# Lecture Notes: Redesigning an Antibody Fv Against a Zinc-Ribbon Protein

The target is a zinc-ribbon domain-containing protein from Pseudomonas protegens, and the binder is an antibody Fv with a heavy and a light chain, each numbered sequentially as shown.

Target sequence: MRSNIKAMKNMARARGGDCLSKEYVDSATKLQWQCSIGHTWYAIPHSITQGRWCPECSFLAKCRNEQKRRRYL

Starting design: VH: EVKLVESGGGLVKPGGSLKLSCAASGFTLSDYQMSWVRQTPEKRLEWVVSINIAGTEYYLDSVKGRFTVSRDNARNILYLQMTSLRSEDTAMYFCARNEQLDGGYIRGMDVWGAGTSVTVSS VL: DVLMTQTPLSLPVSLGDQASISCRSSQTVQLPGGINLLDWFLQKPGQSPKLLIYKASNRFSGVPDRFSGSGSGTDFTLKISRVEAEDLGVYYCFQRYDLQRTFGGGTKLEIK

In silico complex, binder last:
Amino acid sequence: MRSNIKAMKNMARARGGDCLSKEYVDSATKLQWQCSIGHTWYAIPHSITQGRWCPECSFLAKCRNEQKRRRYL
Amino acid sequence: EVKLVESGGGLVKPGGSLKLSCAASGFTLSDYQMSWVRQTPEKRLEWVVSINIAGTEYYLDSVKGRFTVSRDNARNILYLQMTSLRSEDTAMYFCARNEQLDGGYIRGMDVWGAGTSVTVSS
Amino acid sequence: DVLMTQTPLSLPVSLGDQASISCRSSQTVQLPGGINLLDWFLQKPGQSPKLLIYKASNRFSGVPDRFSGSGSGTDFTLKISRVEAEDLGVYYCFQRYDLQRTFGGGTKLEIK
Repeated sequence: MRSNIKAMKNMARARGGDCLSKEYVDSATKLQWQCSIGHTWYAIPHSITQGRWCPECSFLAKCRNEQKRRRYL
Repeated sequence: EVKLVESGGGLVKPGGSLKLSCAASGFTLSDYQMSWVRQTPEKRLEWVVSINIAGTEYYLDSVKGRFTVSRDNARNILYLQMTSLRSEDTAMYFCARNEQLDGGYIRGMDVWGAGTSVTVSS
Repeated sequence: DVLMTQTPLSLPVSLGDQASISCRSSQTVQLPGGINLLDWFLQKPGQSPKLLIYKASNRFSGVPDRFSGSGSGTDFTLKISRVEAEDLGVYYCFQRYDLQRTFGGGTKLEIK
């Protein structure tokens, strides 16, 4: 329960990305994250632990779902 | 059909080098996390290396500095360059694909090749 | 490193029996938020491994529903409700929680 930066990196790697920060301070101090396709953003560890991920990928997923609906048939 | 075909295995002396290839068909290699996994003569499975979509490489500690993963996206081939080979590197080497869905977690290794054999012996 | 211990090493069965295979990790393989990064593979004789279960309990596409995975944290189980001849082979658990990903030693499912 102590490998703070290692735990953050493991959490990000499970999503195909990484945590680019070198040091962990606490759950409310922002770290830099990277998703599987290379987008980066800053977020506190608590948000990531609660399930949030790449905001750009979330936006693109919404756009792709709308495209699927439009291609219905 | 989705398929992975490994090649390049063989017999090599300790300290030698070998480059393995994994040809992918039916999907675009650079859209997936890819891995190399080996199986020893004792049938133990060992993860060796992964490369994620962004190109970040993750190595088994015992091969770090000796093995290098790479991709040729134009040819849809994954490579494993092995150097400073040791007898404990003797294994069947498999290439495997991880599937990742939108906003989700990396899923398991869903497609495997048949493997290519590497023997490191004097 | 995360050590993965499978029991039993060999599991002789009769066709139609239920089989149960245990995998225990030396450290948690569960992320914050409850996701268990533990997969199960079957390697049939002469073949490469095939994915059966991912994230502890999710059956991969095409895997028969007689296979089920359960457990969390450090203690995981694969069950086969009615063993068929095509189920024979070696079962491996695999953790991908830690960067040094590791397999269990395998459990050979074989006919009595």

Every structure and every binding outcome below was computed; none was measured in the laboratory.

## 1. Heavy Y105G

Re: heavy Y105G on this binder, the prediction was that it binds the target more loosely. The starting design therefore stayed the running best. Y105 sits in CDR-H3, where its ring packed against target A14 and R15. Glycine has no side chain to fill that space, which probably explains the loss, although the model could not place the variant reliably.

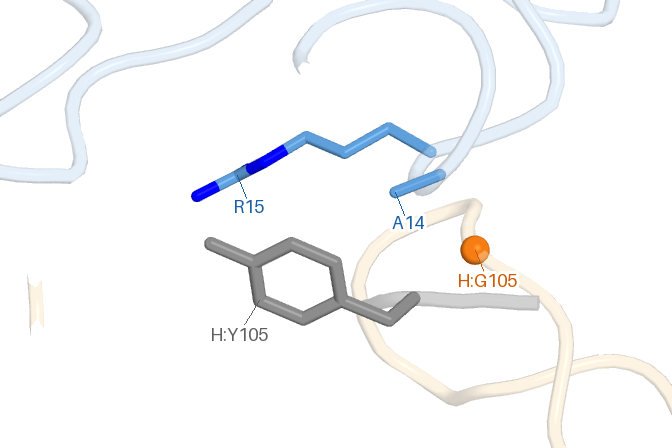
Close-up of heavy Y105G laid onto the earlier design's pose, with the old side chain gray, the new one orange and target residues A14 and R15 blue. Dashes in these pictures mark polar contacts in a single prediction; some don't hold up in repeat predictions, and the text doesn't count them.

## 2. Heavy Q100F/Y105F/I106Y

Heavy Q100F/Y105F/I106Y yielded a binder that, compared to the running best, was predicted to grip the target less firmly. It was not carried forward. All three positions are in CDR-H3. The Q100 side chain had hydrogen-bonded to S36 and to the backbone of R15, while Y105 and I106 packed around A14. Phenylalanine cannot make Q100's hydrogen bonds, a possible cause, but the three substitutions were never separated.

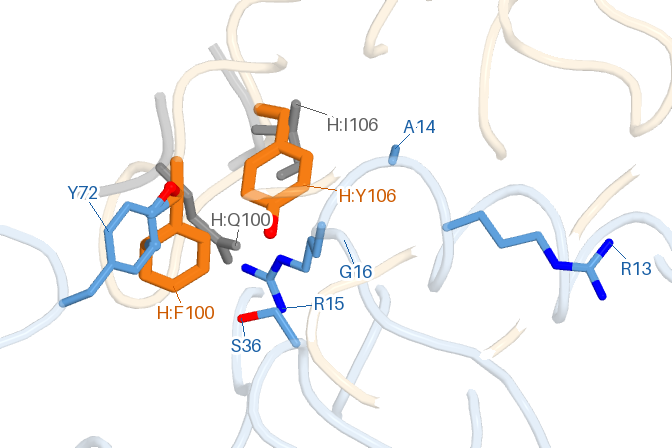
Close-up of heavy Q100F and I106Y, with target residues R13, A14, R15, G16, S36 and Y72.

## 3. Heavy Y105E

On this prediction, heavy Y105E would make binding weaker, so the running best was unchanged. The substitution replaced the same CDR-H3 tyrosine, which lay against target A14 and R15, with an acid. Opposite charge near R15 might sound attractive, yet it evidently did not make up for the lost aromatic ring. That is an inference, since the variant's pose was not dependable.

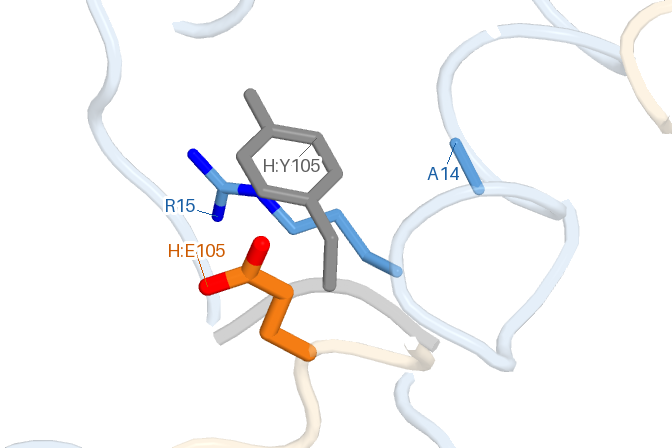
Close-up of heavy Y105E, with target residues A14 and R15.

## 4. Heavy R107F

The heavy R107F change seemed to hurt predicted binding, and the running best stood. R107 lies late in CDR-H3 and made no lasting contact with the target. Arginine is charged and phenylalanine is not, but nothing in the contacts shows why that mattered here, and the variant's own placement was uncertain.

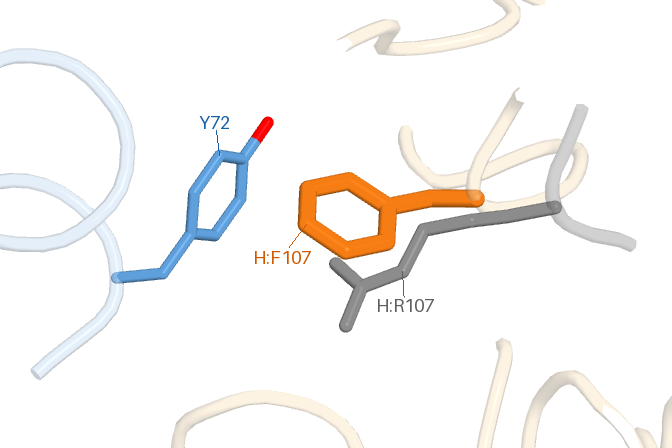
Close-up of heavy R107F, with target residue Y72.

## 5. Light L99P

My guess, following the model, is that light L99P weakens binding; the substitution was dropped. L99 is in CDR-L3, where it packed on target R13. Proline is also nonpolar, so polarity does not separate the two. Its rigid ring may have suited this loop poorly, but without a trustworthy pose that remains a guess.

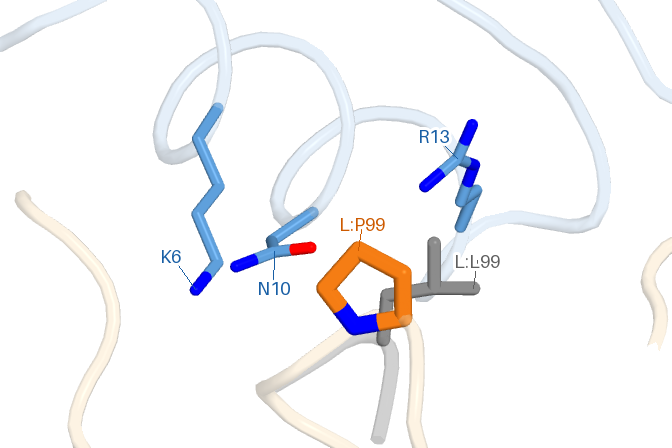
Close-up of light L99P, with target residues K6, N10 and R13.

## 6. Heavy Q100G/heavy Y105Q/light G33H

Re: heavy Q100G/heavy Y105Q/light G33H on this binder, the model expected looser binding to the target. The running best was kept. In CDR-H3, Q100 had hydrogen-bonded to S36 and the R15 backbone, and Y105 had packed on A14 and R15. G33, in CDR-L1, only brushed T49. Glycine at 100 removes a hydrogen-bonding side chain, a plausible cost, though the trial cannot apportion blame.

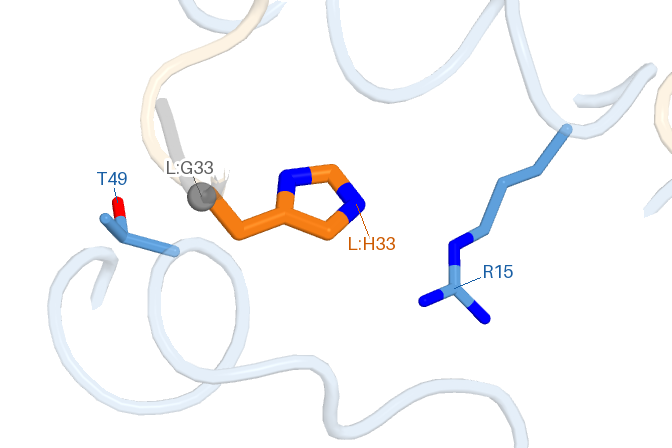
Close-up of light G33H laid onto the earlier design's pose, with target residues R15 and T49.

## 7. Heavy Y105P

Heavy Y105P yielded a binder that, compared to the running best, was predicted to grip the target less firmly. It was set aside. The tyrosine had covered target A14 and R15 from CDR-H3. Proline is smaller and has no aromatic ring, so reduced packing is the likely reason, although the new contacts could not be read with confidence.

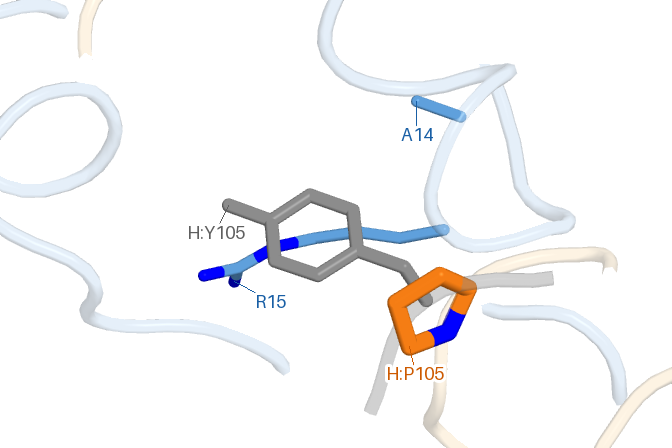
Close-up of heavy Y105P, with target residues A14 and R15.

## 8. Light Y97T/D98N/L99I

On this prediction, light Y97T/D98N/L99I would make binding weaker, and the running best did not change. These are three neighbors in CDR-L3. Y97 lightly touched target N10, D98 formed a salt bridge with K6, and L99 packed on R13. Asparagine is neutral, so the salt bridge could not survive. That may have contributed, but the variant changed all three at once.

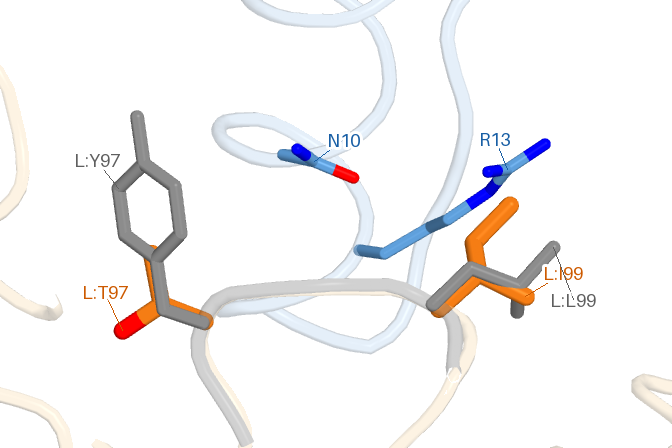
Close-up of light Y97T and L99I laid onto the earlier design's pose, with target residues N10 and R13.

## 9. Heavy I53H/T56K/G104A

The heavy I53H/T56K/G104A change seemed to hurt in the model, so it was not adopted. I53, in CDR-H2, packed on target S36 and I37. T56, in the same loop, grazed D18 and Q34, and G104, in CDR-H3, grazed R15. Histidine is more polar than isoleucine and may suit I37 less well, but the trial does not isolate that effect.

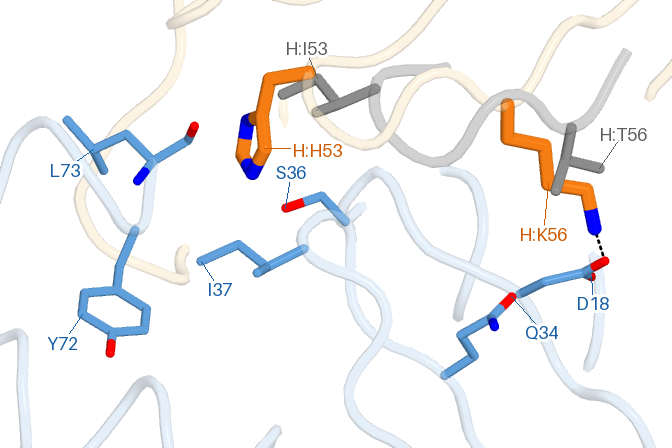
Close-up of heavy I53H and T56K, with target residues D18, Q34, S36, I37, Y72 and L73.

## 10. Light D98L

My guess, again following the model, is that light D98L weakens binding. The running best held its place. This CDR-L3 aspartate had formed a salt bridge with target K6. Leucine carries no charge and cannot replace that attraction, the simplest explanation for the result, even though the variant had no reliable pose.

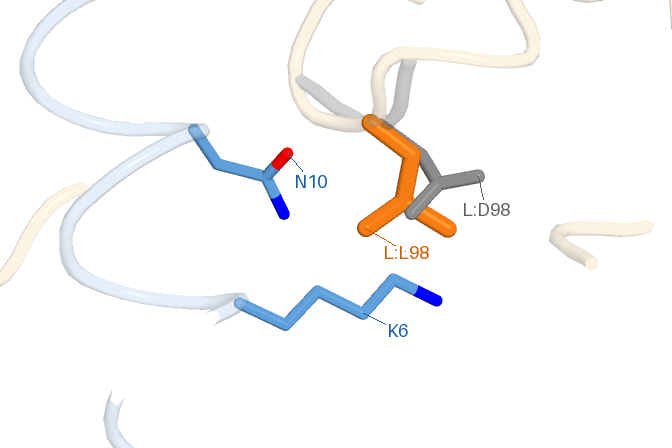
Close-up of light D98L laid onto the earlier design's pose, with target residues K6 and N10.

## 11. Heavy T56Y/heavy G103R/light Y97T

Re: heavy T56Y/heavy G103R/light Y97T on this binder, looser binding to the target was predicted, and the running best remained. T56 had slight contact with D18 and Q34, and light Y97 with N10. G103, in CDR-H3, hydrogen-bonded to R15 through its backbone. Arginine there brings positive charge toward a target arginine, a possible penalty, but its effect is mixed with the other two.

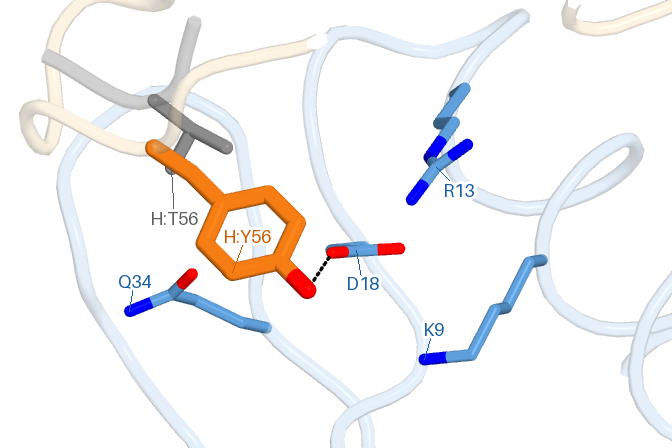
Close-up of heavy T56Y, with target residues K9, R13, D18 and Q34.

## 12. Heavy Y58D

Heavy Y58D yielded a binder that, compared to the running best, was predicted to grip the target more firmly. It became the new running best. In CDR-H2, Y58 had packed on target R13 and hydrogen-bonded to D18 and the G17 backbone. D58 gave up those hydrogen bonds, stayed against R13 and gained a salt bridge with it. Opposite charge is the likely benefit. Elsewhere, light L99 also reached K9 and N10.

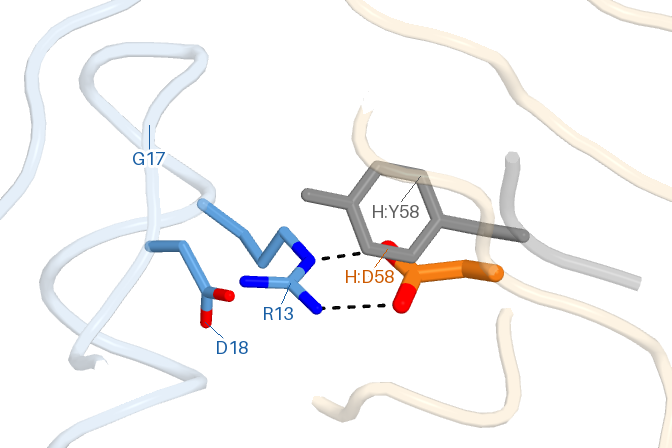
Close-up of heavy Y58D, with target residues R13, G17 and D18.

## 13. Light L99E

On this prediction, light L99E would make binding much stronger, and it was carried forward as the running best. In CDR-L3, L99 had packed on target K9 and R13, with a backbone hydrogen bond to N10. E99 only lightly touched N10 and R13, while light Y97 gained packing on N10 and a backbone hydrogen bond to R13. Heavy D58 lost its salt bridge. A negative charge among K6, K9 and R13 plausibly helps, but the contacts alone do not account for so large a gain.

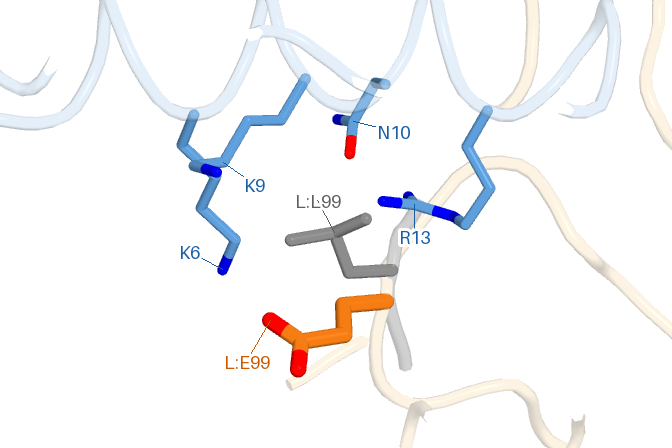
Close-up of light L99E, with target residues K6, K9, N10 and R13.

## 14. Heavy D58E

The heavy D58E change seemed to do nothing to predicted binding, and the running best kept D58. That aspartate in CDR-H2 now had only marginal contact with target R13. Glutamate, one carbon longer, formed a salt bridge with R13. Since both acids carry the same charge, similar binding is reasonable; the regained contact brought no visible advantage.

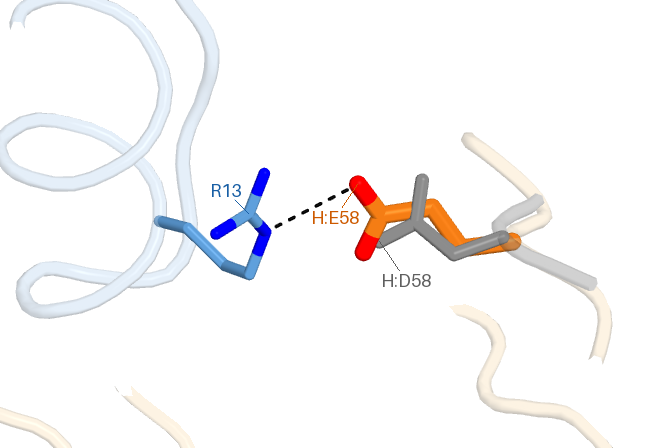
Close-up of heavy D58E, with target residue R13.

## 15. Light Y97S

My guess, in line with the model, is that light Y97S leaves binding unchanged. The running best kept Y97. This CDR-L3 tyrosine had packed on target N10, with a backbone hydrogen bond to R13. S97 instead made a backbone hydrogen bond to N10. Heavy D58 and light E99 regained contact with R13, while light L31 lost its packing on M11. These gains and losses may roughly cancel.

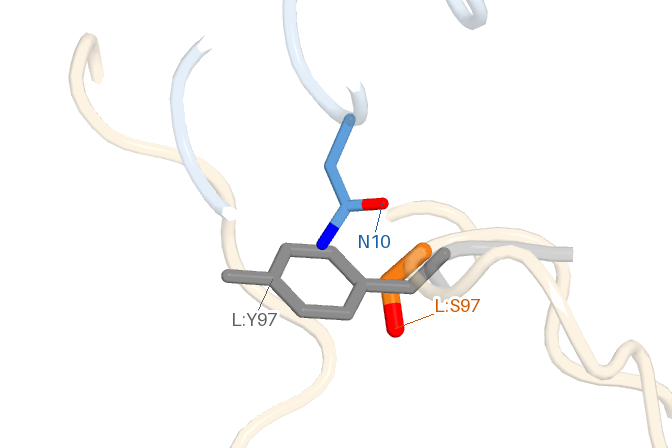
Close-up of light Y97S, with target residue N10.

## 16. Heavy Q33L/heavy N98L/light R96G

Re: heavy Q33L/heavy N98L/light R96G on this binder, the model had it binding the target more tightly, and it became the running best. Q33, in CDR-H1, lightly touched G16; L33 touched G16 and S36 just as lightly. Positions 98, in CDR-H3, and 96, in CDR-L3, had no steady target contact before or after. Nearby, heavy N52 and I53 gained contacts with S36, and light R101 packed on R13. Removing R96's positive charge near a basic surface may help, but the substitutions were not tested apart.

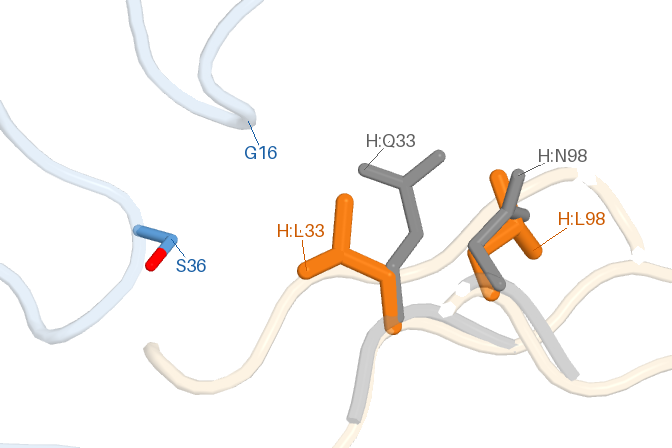
Close-up of heavy Q33L and N98L, with the old binder laid onto the new pose and target residues G16 and S36.

## 17. Light L37P

Light L37P yielded a binder that, compared to the running best, was predicted to grip the target just as firmly. L37 was retained. It sits in CDR-L1 and packed on target A14, a contact that proline did not keep. Its loss without a predicted penalty suggests that this contact contributes little.

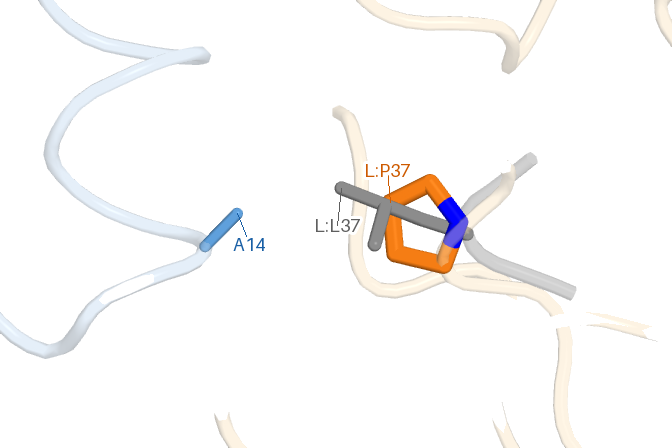
Close-up of light L37P, with target residue A14.

## 18. Heavy L101N

On this prediction, heavy L101N would make binding no different, and the running best was left as it was. Position 101 is in CDR-H3, but neither leucine nor asparagine held a steady contact with the target. The swap from nonpolar to polar therefore had little at the interface to disturb.

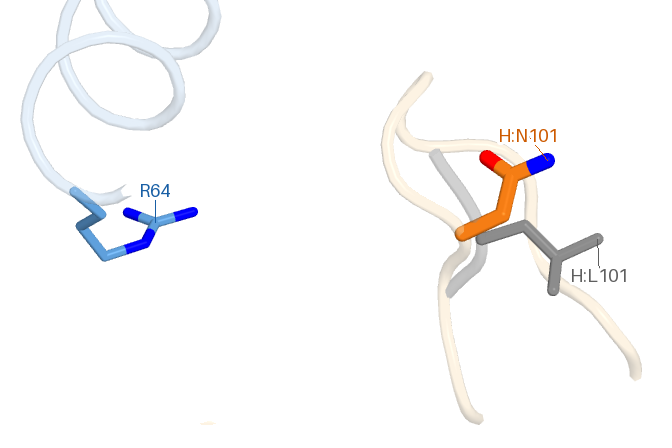
Close-up of heavy L101N, with target residue R64.

The overall best is the variant from trial 16, which combines heavy Y58D, light L99E and heavy Q33L/heavy N98L/light R96G. Its binding was predicted to be far stronger than the starting design's, with moderate confidence in the interface.

Final design: VH: EVKLVESGGGLVKPGGSLKLSCAASGFTLSDYLMSWVRQTPEKRLEWVVSINIAGTEDYLDSVKGRFTVSRDNARNILYLQMTSLRSEDTAMYFCARLEQLDGGYIRGMDVWGAGTSVTVSS VL: DVLMTQTPLSLPVSLGDQASISCRSSQTVQLPGGINLLDWFLQKPGQSPKLLIYKASNRFSGVPDRFSGSGSGTDFTLKISRVEAEDLGVYYCFQGYDEQRTFGGGTKLEIK

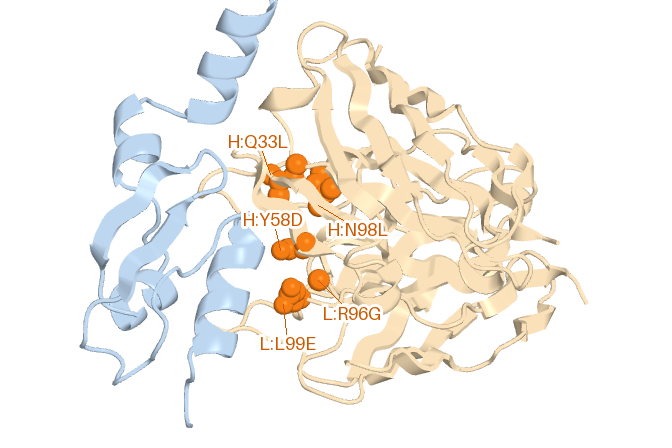
The whole final complex, with the target pale blue, the binder pale orange and the side chains that differ from the start shown as orange spheres.

## What this target wants from a binder

The predictions favor acidic side chains facing the target's basic patch of K6, K9 and R13. Light D98 should stay acidic: leucine alone was worse, and asparagine appeared in a losing combination. At light 99, glutamate was far better than leucine, while proline was worse. At heavy 58, aspartate improved on tyrosine and glutamate did equally well, though the final model shows no firm contact there.

In CDR-H3, the predictions favor tyrosine at heavy 105, packed on A14 and R15. Glycine, glutamate and proline each failed there alone; phenylalanine was tried only alongside other changes, so it remains open. Keeping Q100, with its hydrogen bonds to S36 and the R15 backbone, and I106, beside A14, is sensible but less certain, because both were altered only in combinations.

In CDR-H2, N52, I53 and A54 meet G16, S36 and I37. A small or nonpolar fit seems suitable at 53 and 54, but only 53 was varied, and never alone.

Some positions look forgiving: light L37 and heavy L101 tolerated change, as did light Y97 when replaced by serine. Avoid losing the ring at heavy 105 or the charge at light 98, and be wary of adding positive charge near the target's lysines and arginines. Contact alone is a poor guide: heavy R107 touched nothing steadily, yet replacing it was predicted to hurt.